Engineer: The target is a hemerythrin-like metal-binding protein from Sediminispirochaeta: MSLITWNSDYELGIPGIDAQHKKFVEILNTFYDQLAASDIESKTKTLLDEVLDYTLYHFIEEERFMTKMGYEKLEEHKRLHEEIRGKIQAFRTSMDEGKLVMSMKITSELKDWIKNHILIEDKKYAEKYLQTQQ

The starting minibinder is: DSEEFRRAYILLLDEAIVAAYVKYGTEEQFDRNLEILERAVEVLLNAKSEEDVVRIYEKLMKIVVDFVENRGGDYDDFLDLLEDALEEFEEELQ

A model of the two together, with the target as the first chain:
């Protein structure tokens, strides 16, 4: 069962970035399958750490791509990346402080962000890039 | 203390509702399930006494137990029952 069903709507047409997006979706879907696990608190910390590591890698690669193509709204896009990483870090810090952090809330936040960011924000630079390839 | 007391009941209810969702819910019901769970947490945190915490918990948990013991009927009806109970408690807290 998948929380985010991968389909062609998620494909920007840039193979390296598409593979990275697919992996990000798989990370979330794997966690979703384990929501009732007896060790869910530990798994949630692991998810947040994995997402922080993966977004550091993925956002750097994506920002380099946008820099190379001369994407006019690069700084606006980088701000969106900084915003989500800050939210993920805040969840992780709250768990270290012993605060109640619900695994379904984290899952929902990541789901909504991934879908909106790929389907709307990433498509903006991808469509511009593909037009210049003609 | 009162915060630790409330946290214990919140964790028990959270665990039960998540388990019901995983067994009987669908991805289309994910957002609604989370909303109801967040409302339940808020009601327990703002309950006026430890006696009220127990009363609220027992009412909500009975709905969960009844749903699970009836082999998980209609999940939206289950969420409706939780929501109806929460609306009553939310009015009491005003």
């Amino acid at each position: 069962m998948s929380l985010i069903t991968w389909n062609s709507d998620y494909e920007l047409g840039i193979p390296g970035i598409d593979a990275q997006h697919k992996k990000f979706v798989e990370i979330l879907n794997t966690f979703y399958d384990q929501l009732a696990a007896s060790d869910i608190e530990s798994k949630t910390k692991t998810l947040l750490d994995e997402v922080l590591d993966y977004t550091l890698y993925h956002f750097i690669e994506e920002e380099r791509f946008m820099t190379k193509m001369g994407y006019e709204k690069l700084e606006e896009h980088k701000r969106l990346h900084e915003e989500i990483r800050g939210k993920i870090q805040a969840f992780r810090t709250s768990m270290d402080e012993g605060k109640l952090v619900m695994s379904m809330k984290i899952t929902s936040e990541l789901k909504d962000w991934i879908k909106n960011h790929i389907l709307i924000e990433d498509k903006k630079y991808a469509e511009k890039y593909l037009q210049t390839q003609q | 203390d009162s915060e630790e007391f409330r946290r214990a009941y919140i964790l028990l209810l959270d665990e039960a509702i998540v388990a019901a969702y995983v067994k009987y819910g669908t991805e289309e019901q994910f957002d609604r399930n989370l909303e109801i769970l967040e409302r339940a947490v808020e009601v327990l945190l703002n309950a006026k006494s430890e006696e009220d915490v127990v009363r609220i918990y027992e009412k909500l948990m009975k709905i969960v137990v009844d749903f699970v013991e009836n082999r998980g009927g209609d999940y939206d009806d289950f969420l409706d029952l939780l929501e109806d109970a929460l609306e009553e408690f939310e009015e009491e807290l005003q």

Analyst: All structures and binding effects here are computed, and none has been tested experimentally.

Engineer: Does the binder hold more tightly or loosely with asparagine in place of Val22, tryptophan in place of Phe30, serine in place of Asn33 and glutamine in place of Glu38?

Analyst: Far more loosely, by prediction, with no reliable pose. The starting design, our incumbent, nestles Phe30 among the target's Leu3, Tyr32, Met104, Thr107, Ser108 and Lys111. Tryptophan may crowd that site, though the replacements cannot be judged separately.

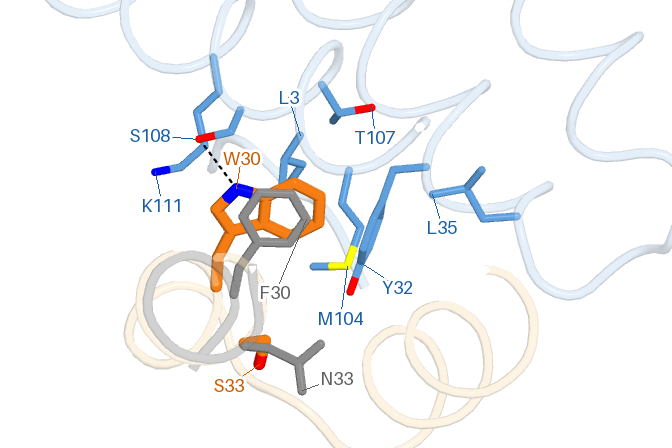
Tryptophan in place of Phe30 and serine in place of Asn33 near target Tyr32 and Met104, with old side chains gray, new ones orange and target residues blue. Dashes in these pictures mark polar contacts in a single prediction; the text follows the consensus of the predictions, so the two can differ.

Engineer: Is lysine in place of Glu27, alanine in place of Phe30 and aspartate in place of Leu37 an improvement?

Analyst: No, a large predicted regression, without a dependable pose. Alanine would leave the ring's site mostly empty, and aspartate puts charge where leucine meets the target's nonpolar Met102.

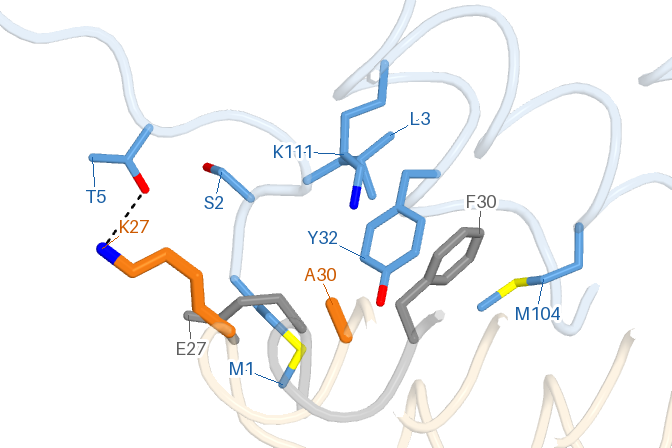
Alanine in place of Phe30 and lysine in place of Glu27, with target Leu3, Tyr32 and Met104.

Engineer: What happens to complex formation with leucine in place of Ile17, arginine in place of Ala19 and proline in place of Glu27?

Analyst: It is predicted to be favoured, making this the incumbent. Contacts explain little: Leu17 stays off the target, Arg19 grazes its Ala36, and Pro27 brushes its N-terminus as glutamate did. Proline may steady the start of the binder's second helix.

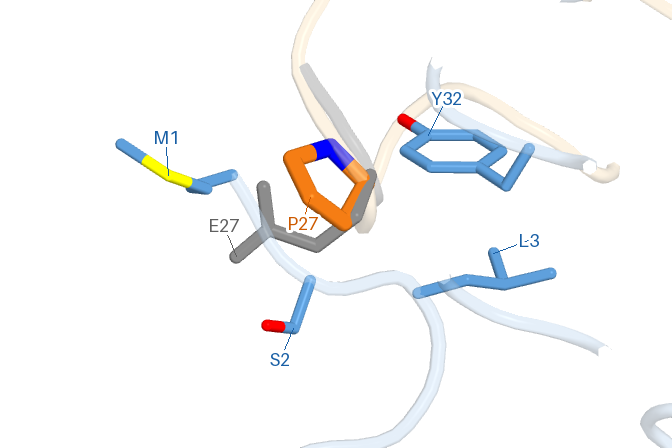
Proline in place of Glu27 beside target Met1, Ser2, Leu3 and Tyr32.

Engineer: Would I regret ordering tyrosine in place of Val18, histidine in place of Asp31 and tyrosine in place of Leu34?

Analyst: Probably; predicted binding falls sharply and the pose is uncertain. Val18 and Leu34 both lie against the target's Met104, where tyrosines may not fit. Asp31's salt bridge to target Lys111 is also given up.

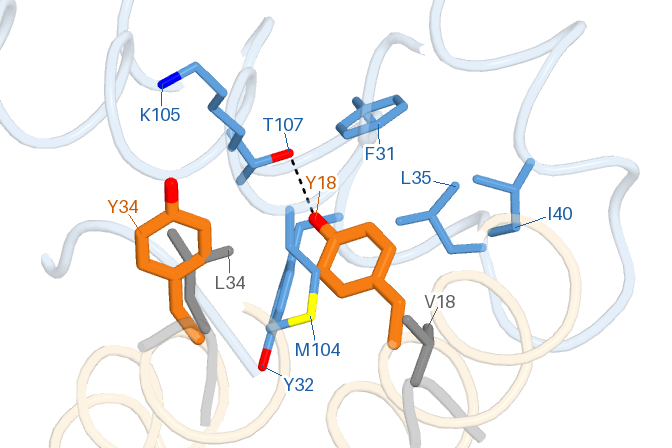
Tyrosines in place of Val18 and Leu34, with target Leu35, Met104 and Lys105.

Engineer: Classify the effect of lysine in place of Val22, glutamate in place of Pro27, leucine in place of Phe30 and aspartate in place of Glu87.

Analyst: Predicted binding is greatly decreased, with no settled pose. Lysine brings charge to valine's nonpolar contact with target Leu35 and Ala36, and leucine lacks phenylalanine's broad face. Either could matter; Glu87 has no lasting target contact.

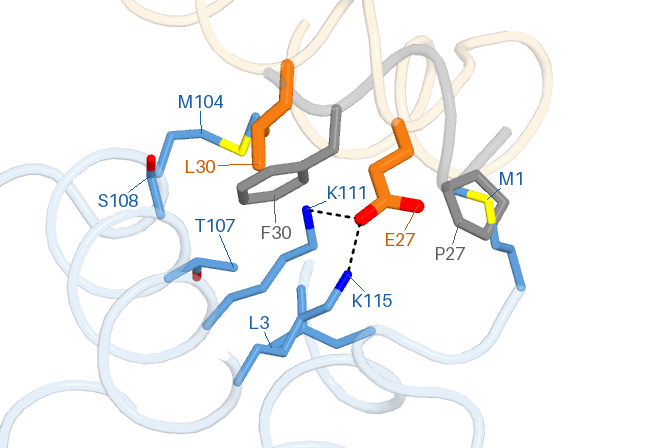
Leucine in place of Phe30 and glutamate in place of Pro27, with target Leu3, Met104 and Lys111.

Engineer: Tighter or looser with tryptophan in place of both Arg7 and Tyr21, leucine in place of Asp31 and glutamine in place of Glu38?

Analyst: Much looser in the prediction, and not reliably placed. The incumbent's Arg7 and Tyr21 hydrogen-bond to the target's Gly98 backbone and Tyr32, respectively, while Asp31 and Glu38 pair with its Lys111 and Lys105. Disturbing these together may cost too much.

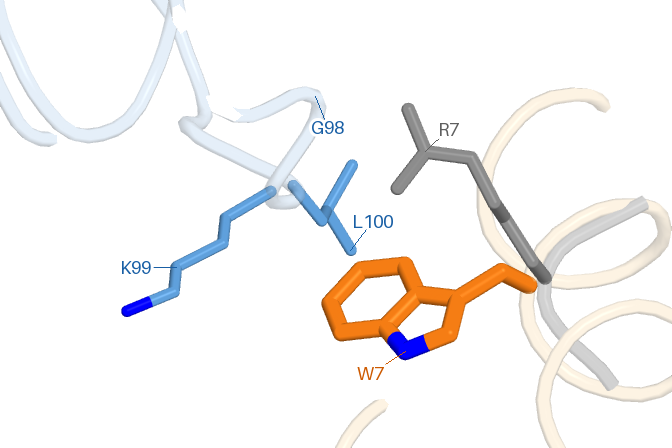
Tryptophan in place of Arg7, overlaid on the earlier pose beside target Gly98, Lys99 and Leu100.

Engineer: Does binding improve with asparagine in place of Arg7, lysine in place of Pro27, phenylalanine in place of Asp31 and histidine in place of Asn33?

Analyst: No, it is expected to regress badly, and no trustworthy pose emerges. Asparagine may be too short to reach target Gly98, and phenylalanine cannot form a salt bridge with target Lys111.

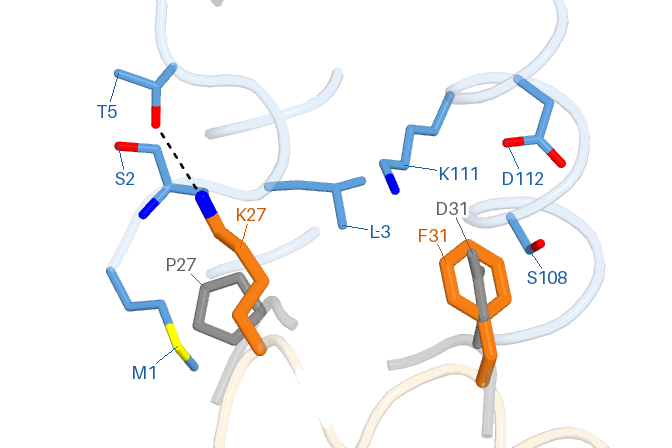
Lysine in place of Pro27 and phenylalanine in place of Asp31, with target Leu3, Lys111 and Asp112.

Engineer: Predict complex formation with methionine in place of Leu12, phenylalanine in place of Tyr21, glutamate in place of Val65 and glycine in place of Arg71.

Analyst: Favoured in the model, so this becomes the incumbent. Phe21 loses the hydrogen bond and only skims target Tyr32 and Met104; the other replacements make no stable contact. However, the binder's Ile10 now meets target Leu100, its Glu15 and Val18 reach target Ile40, and its Asp31 no longer sits near the like-charged target Asp112. A subtle reseating may explain the gain, which no single replacement can claim.

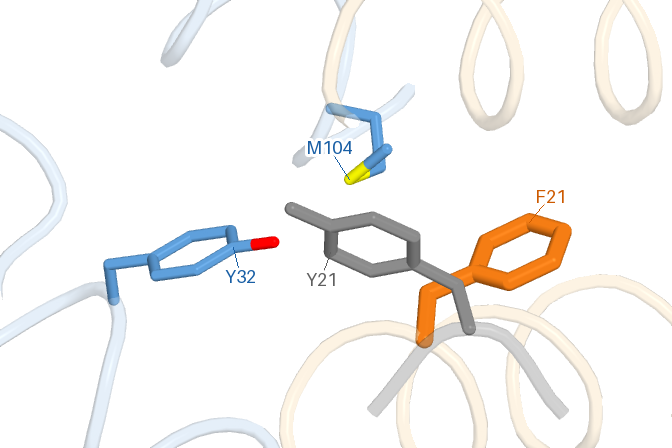
Phenylalanine in place of Tyr21 beside target Tyr32 and Met104.

Engineer: Would I regret phenylalanine in place of Asp14, tyrosine in place of Glu15, histidine in place of Arg19 and aspartate in place of Glu38?

Analyst: Probably; computed binding is far worse, with no convincing pose. Rings may sit poorly where flexible Glu15 and Arg19 rest on target Ile40 and Ala36, and aspartate may fall short of target Lys105.

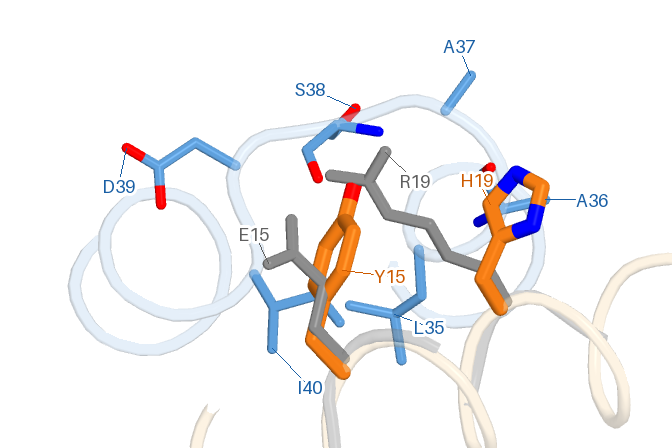
Tyrosine in place of Glu15 and histidine in place of Arg19, overlaid on the earlier pose near target Ala36 and Ile40.

Engineer: How would you classify tyrosine in place of Arg7, methionine in place of Asp14 and glutamate in place of Asp31?

Analyst: A large predicted decrease, leaving the pose unresolved. Both aspartates make only glancing contacts in the incumbent, so losing arginine's hydrogen bond to target Gly98 is a plausible, unproven cause.

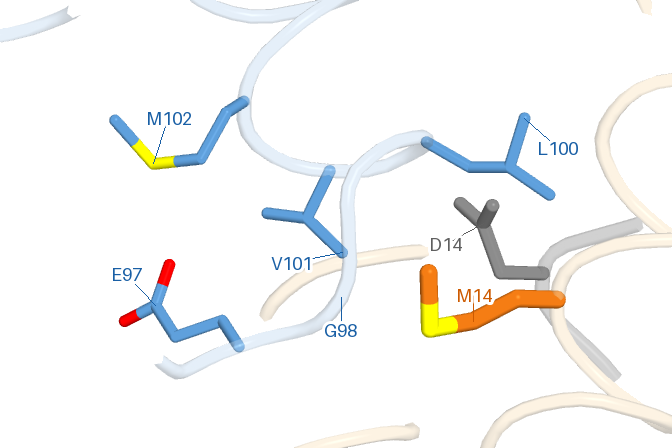
Methionine in place of Asp14 near target Leu100, Val101 and Met102.

Engineer: Is the hold tighter or looser with lysine in place of Leu34, aspartate in place of Glu38 and alanine in place of Val41?

Analyst: Far looser, as modelled. Lys34 keeps leucine's contact with target Met104 and adds Ser108, but Asp38 loses the salt bridge to target Lys105, and Ala41 hardly reaches target Met102, which valine covered. Side-chain length seems important along this helix.

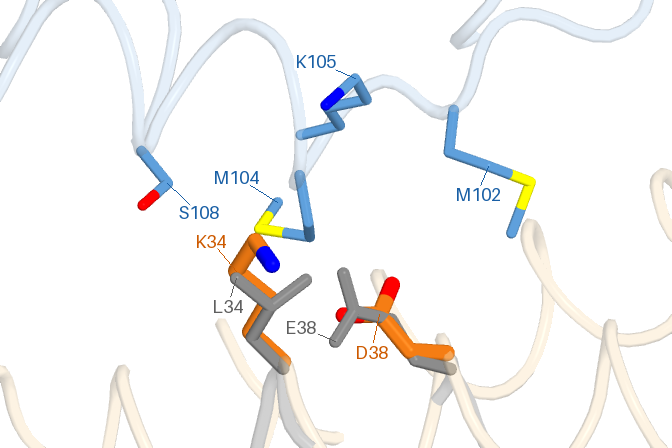
Lysine in place of Leu34 and aspartate in place of Glu38, with target Met104, Lys105 and Ser108.

Engineer: Is lysine in place of Arg7, arginine in place of Glu15, asparagine in place of Glu28 and histidine in place of Phe30 an improvement?

Analyst: No, a steep predicted regression with no credible pose. Histidine is aromatic but smaller and more polar than phenylalanine, perhaps a poor match for target Leu3, Tyr32 and Met104.

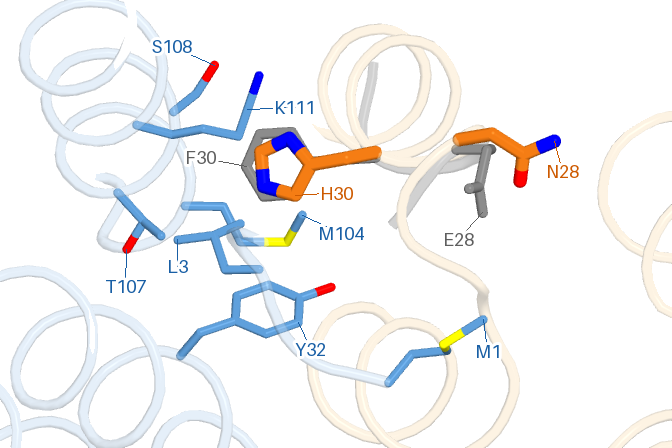
Histidine in place of Phe30 and asparagine in place of Glu28, with target Met1, Tyr32 and Met104.

Engineer: How does complex formation respond to phenylalanine in place of Val22, isoleucine in place of Asn33 and methionine in place of Leu34?

Analyst: It is predicted to be strongly disfavoured. Met34 touches more of the target and Ile33 remains peripheral, but Phe22 loses valine's contact with target Asp33. The binder's Glu15 and Val18 also leave target Ile40, and its Arg19 leaves target Ala36, suggesting that the ring props the first helix away.

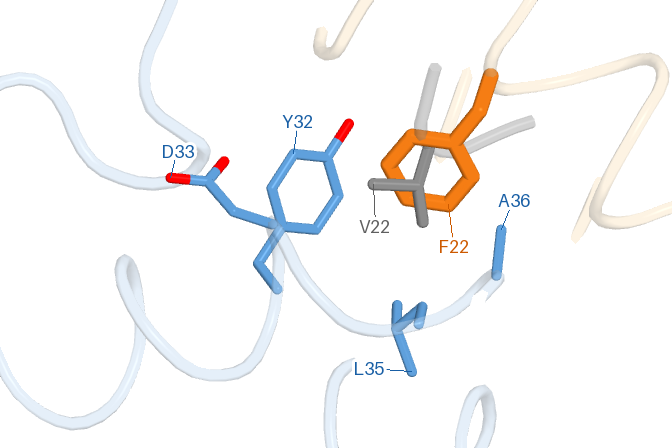
Phenylalanine in place of Val22 beside target Tyr32, Asp33, Leu35 and Ala36.

Engineer: Would I regret alanine in place of Val22, lysine in place of Pro27 and methionine in place of Phe30?

Analyst: Probably; expected binding is much worse and the placement unreliable. Alanine offers target Leu35 and Ala36 less surface, while flexible chains replace the rings lying against target Leu3, likely weakening the fit.

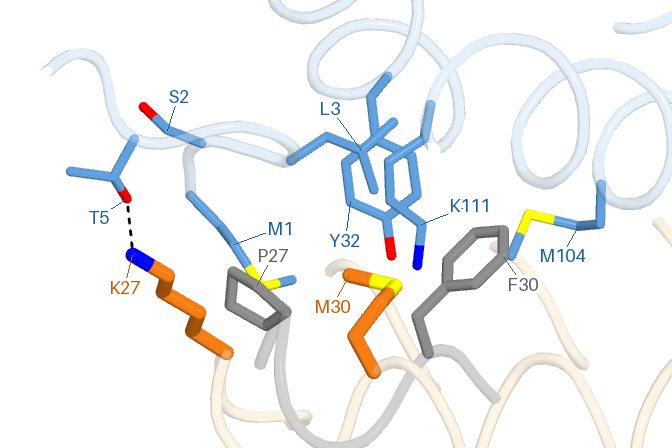
Methionine in place of Phe30 and lysine in place of Pro27, with target Leu3, Tyr32 and Met104.

Engineer: Classify glycine in place of Arg7, aspartate in place of Glu15, tyrosine in place of Val22 and arginine in place of Leu37.

Analyst: Greatly decreased in prediction, without a firm pose. Glycine removes the side chain that reaches target Gly98, tyrosine may overfill valine's site, and arginine puts charge where leucine touches target Met102 and Met104.

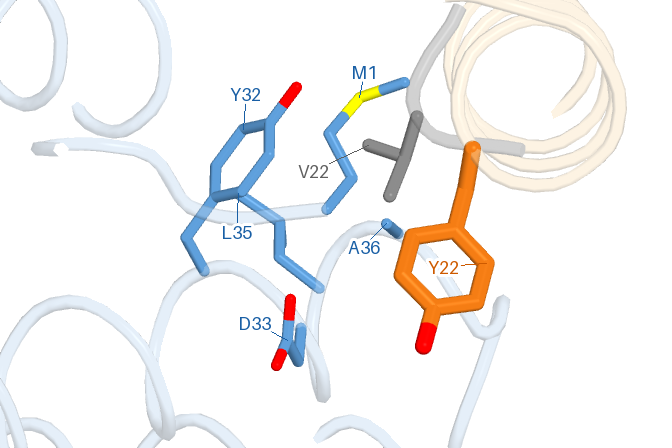
Tyrosine in place of Val22 near target Tyr32, Asp33, Leu35 and Ala36.

Engineer: Tighter or looser with glutamine in place of both Glu15 and Glu38, and methionine in place of Phe30?

Analyst: Much looser, by prediction. Gln15 still meets target Ile40, and Met30 touches the same residues as phenylalanine, though perhaps less snugly. Neutral Gln38 trades the salt bridge with target Lys105 for contact with Met102, and the binder's Thr26 and Pro27 slip off target Met1.

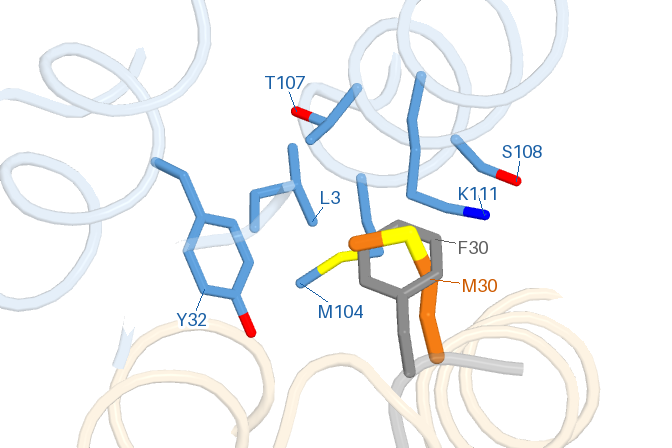
Methionine in place of Phe30 among target Leu3, Tyr32, Met104, Thr107, Ser108 and Lys111.

Engineer: Does binding improve with isoleucine in place of Met12, alanine in place of Arg19, glutamate in place of Pro27 and aspartate in place of Glu50?

Analyst: No, a predicted regression. Ile12 and Asp50 stay off the target, and Ala19 still meets its Ala36. Glu27 gives up the target's Met1 and Ser2 for hydrogen bonds to Thr5 and a salt bridge with Lys115. Such exposed polar contacts may not compensate for proline's packing and rigidity, though the cause is not isolated.

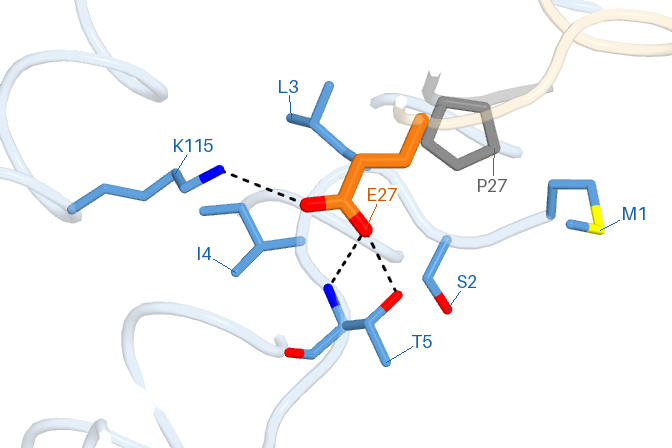
Glutamate in place of Pro27 near target Met1, Leu3, Thr5 and Lys115.

Engineer: Which design is best overall?

Analyst: The incumbent carrying Met12, Leu17, Arg19, Phe21, Pro27, Glu65 and Gly71, predicted to bind far better than the start: DSEEFRRAYILMLDEALVRAFVKYGTPEQFDRNLEILERAVEVLLNAKSEEDVVRIYEKLMKIVEDFVENGGGDYDDFLDLLEDALEEFEEELQ

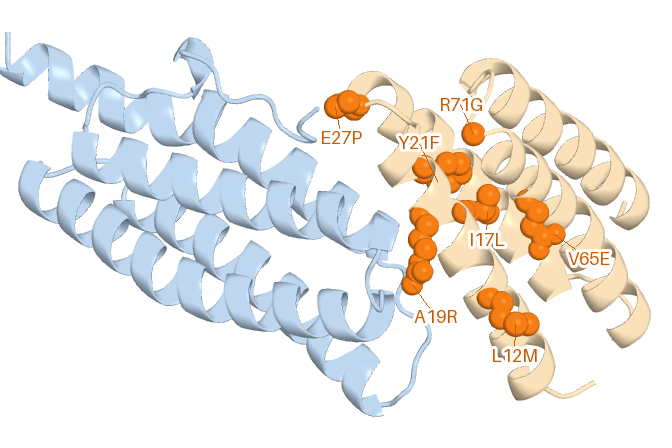
The final complex, target pale blue and binder pale orange, with side chains that differ from the start as orange spheres.

Engineer: What does this target want from a binder?

Analyst: The predictions favour close, largely nonpolar packing from two helices. The binder's Phe30 fills the site around target Leu3, Tyr32 and Met104, with Pro27 against the target's N-terminus. Compact valines at binder positions 18 and 22 cover target Leu35, while aliphatic Leu34, Leu37 and Val41 cover target Met102 and Met104. The binder's Ile10 and Leu11 meet target Leu100. Long charged side chains serve the edges: binder Arg7 reaches the target's Gly98 backbone, and binder Glu38 its Lys105.

The predictions argue against replacing Phe30, enlarging those valines, putting charge on the nonpolar contacts, or shortening or neutralising Glu38. Since replacements always come in groups, each of these preferences remains an inference.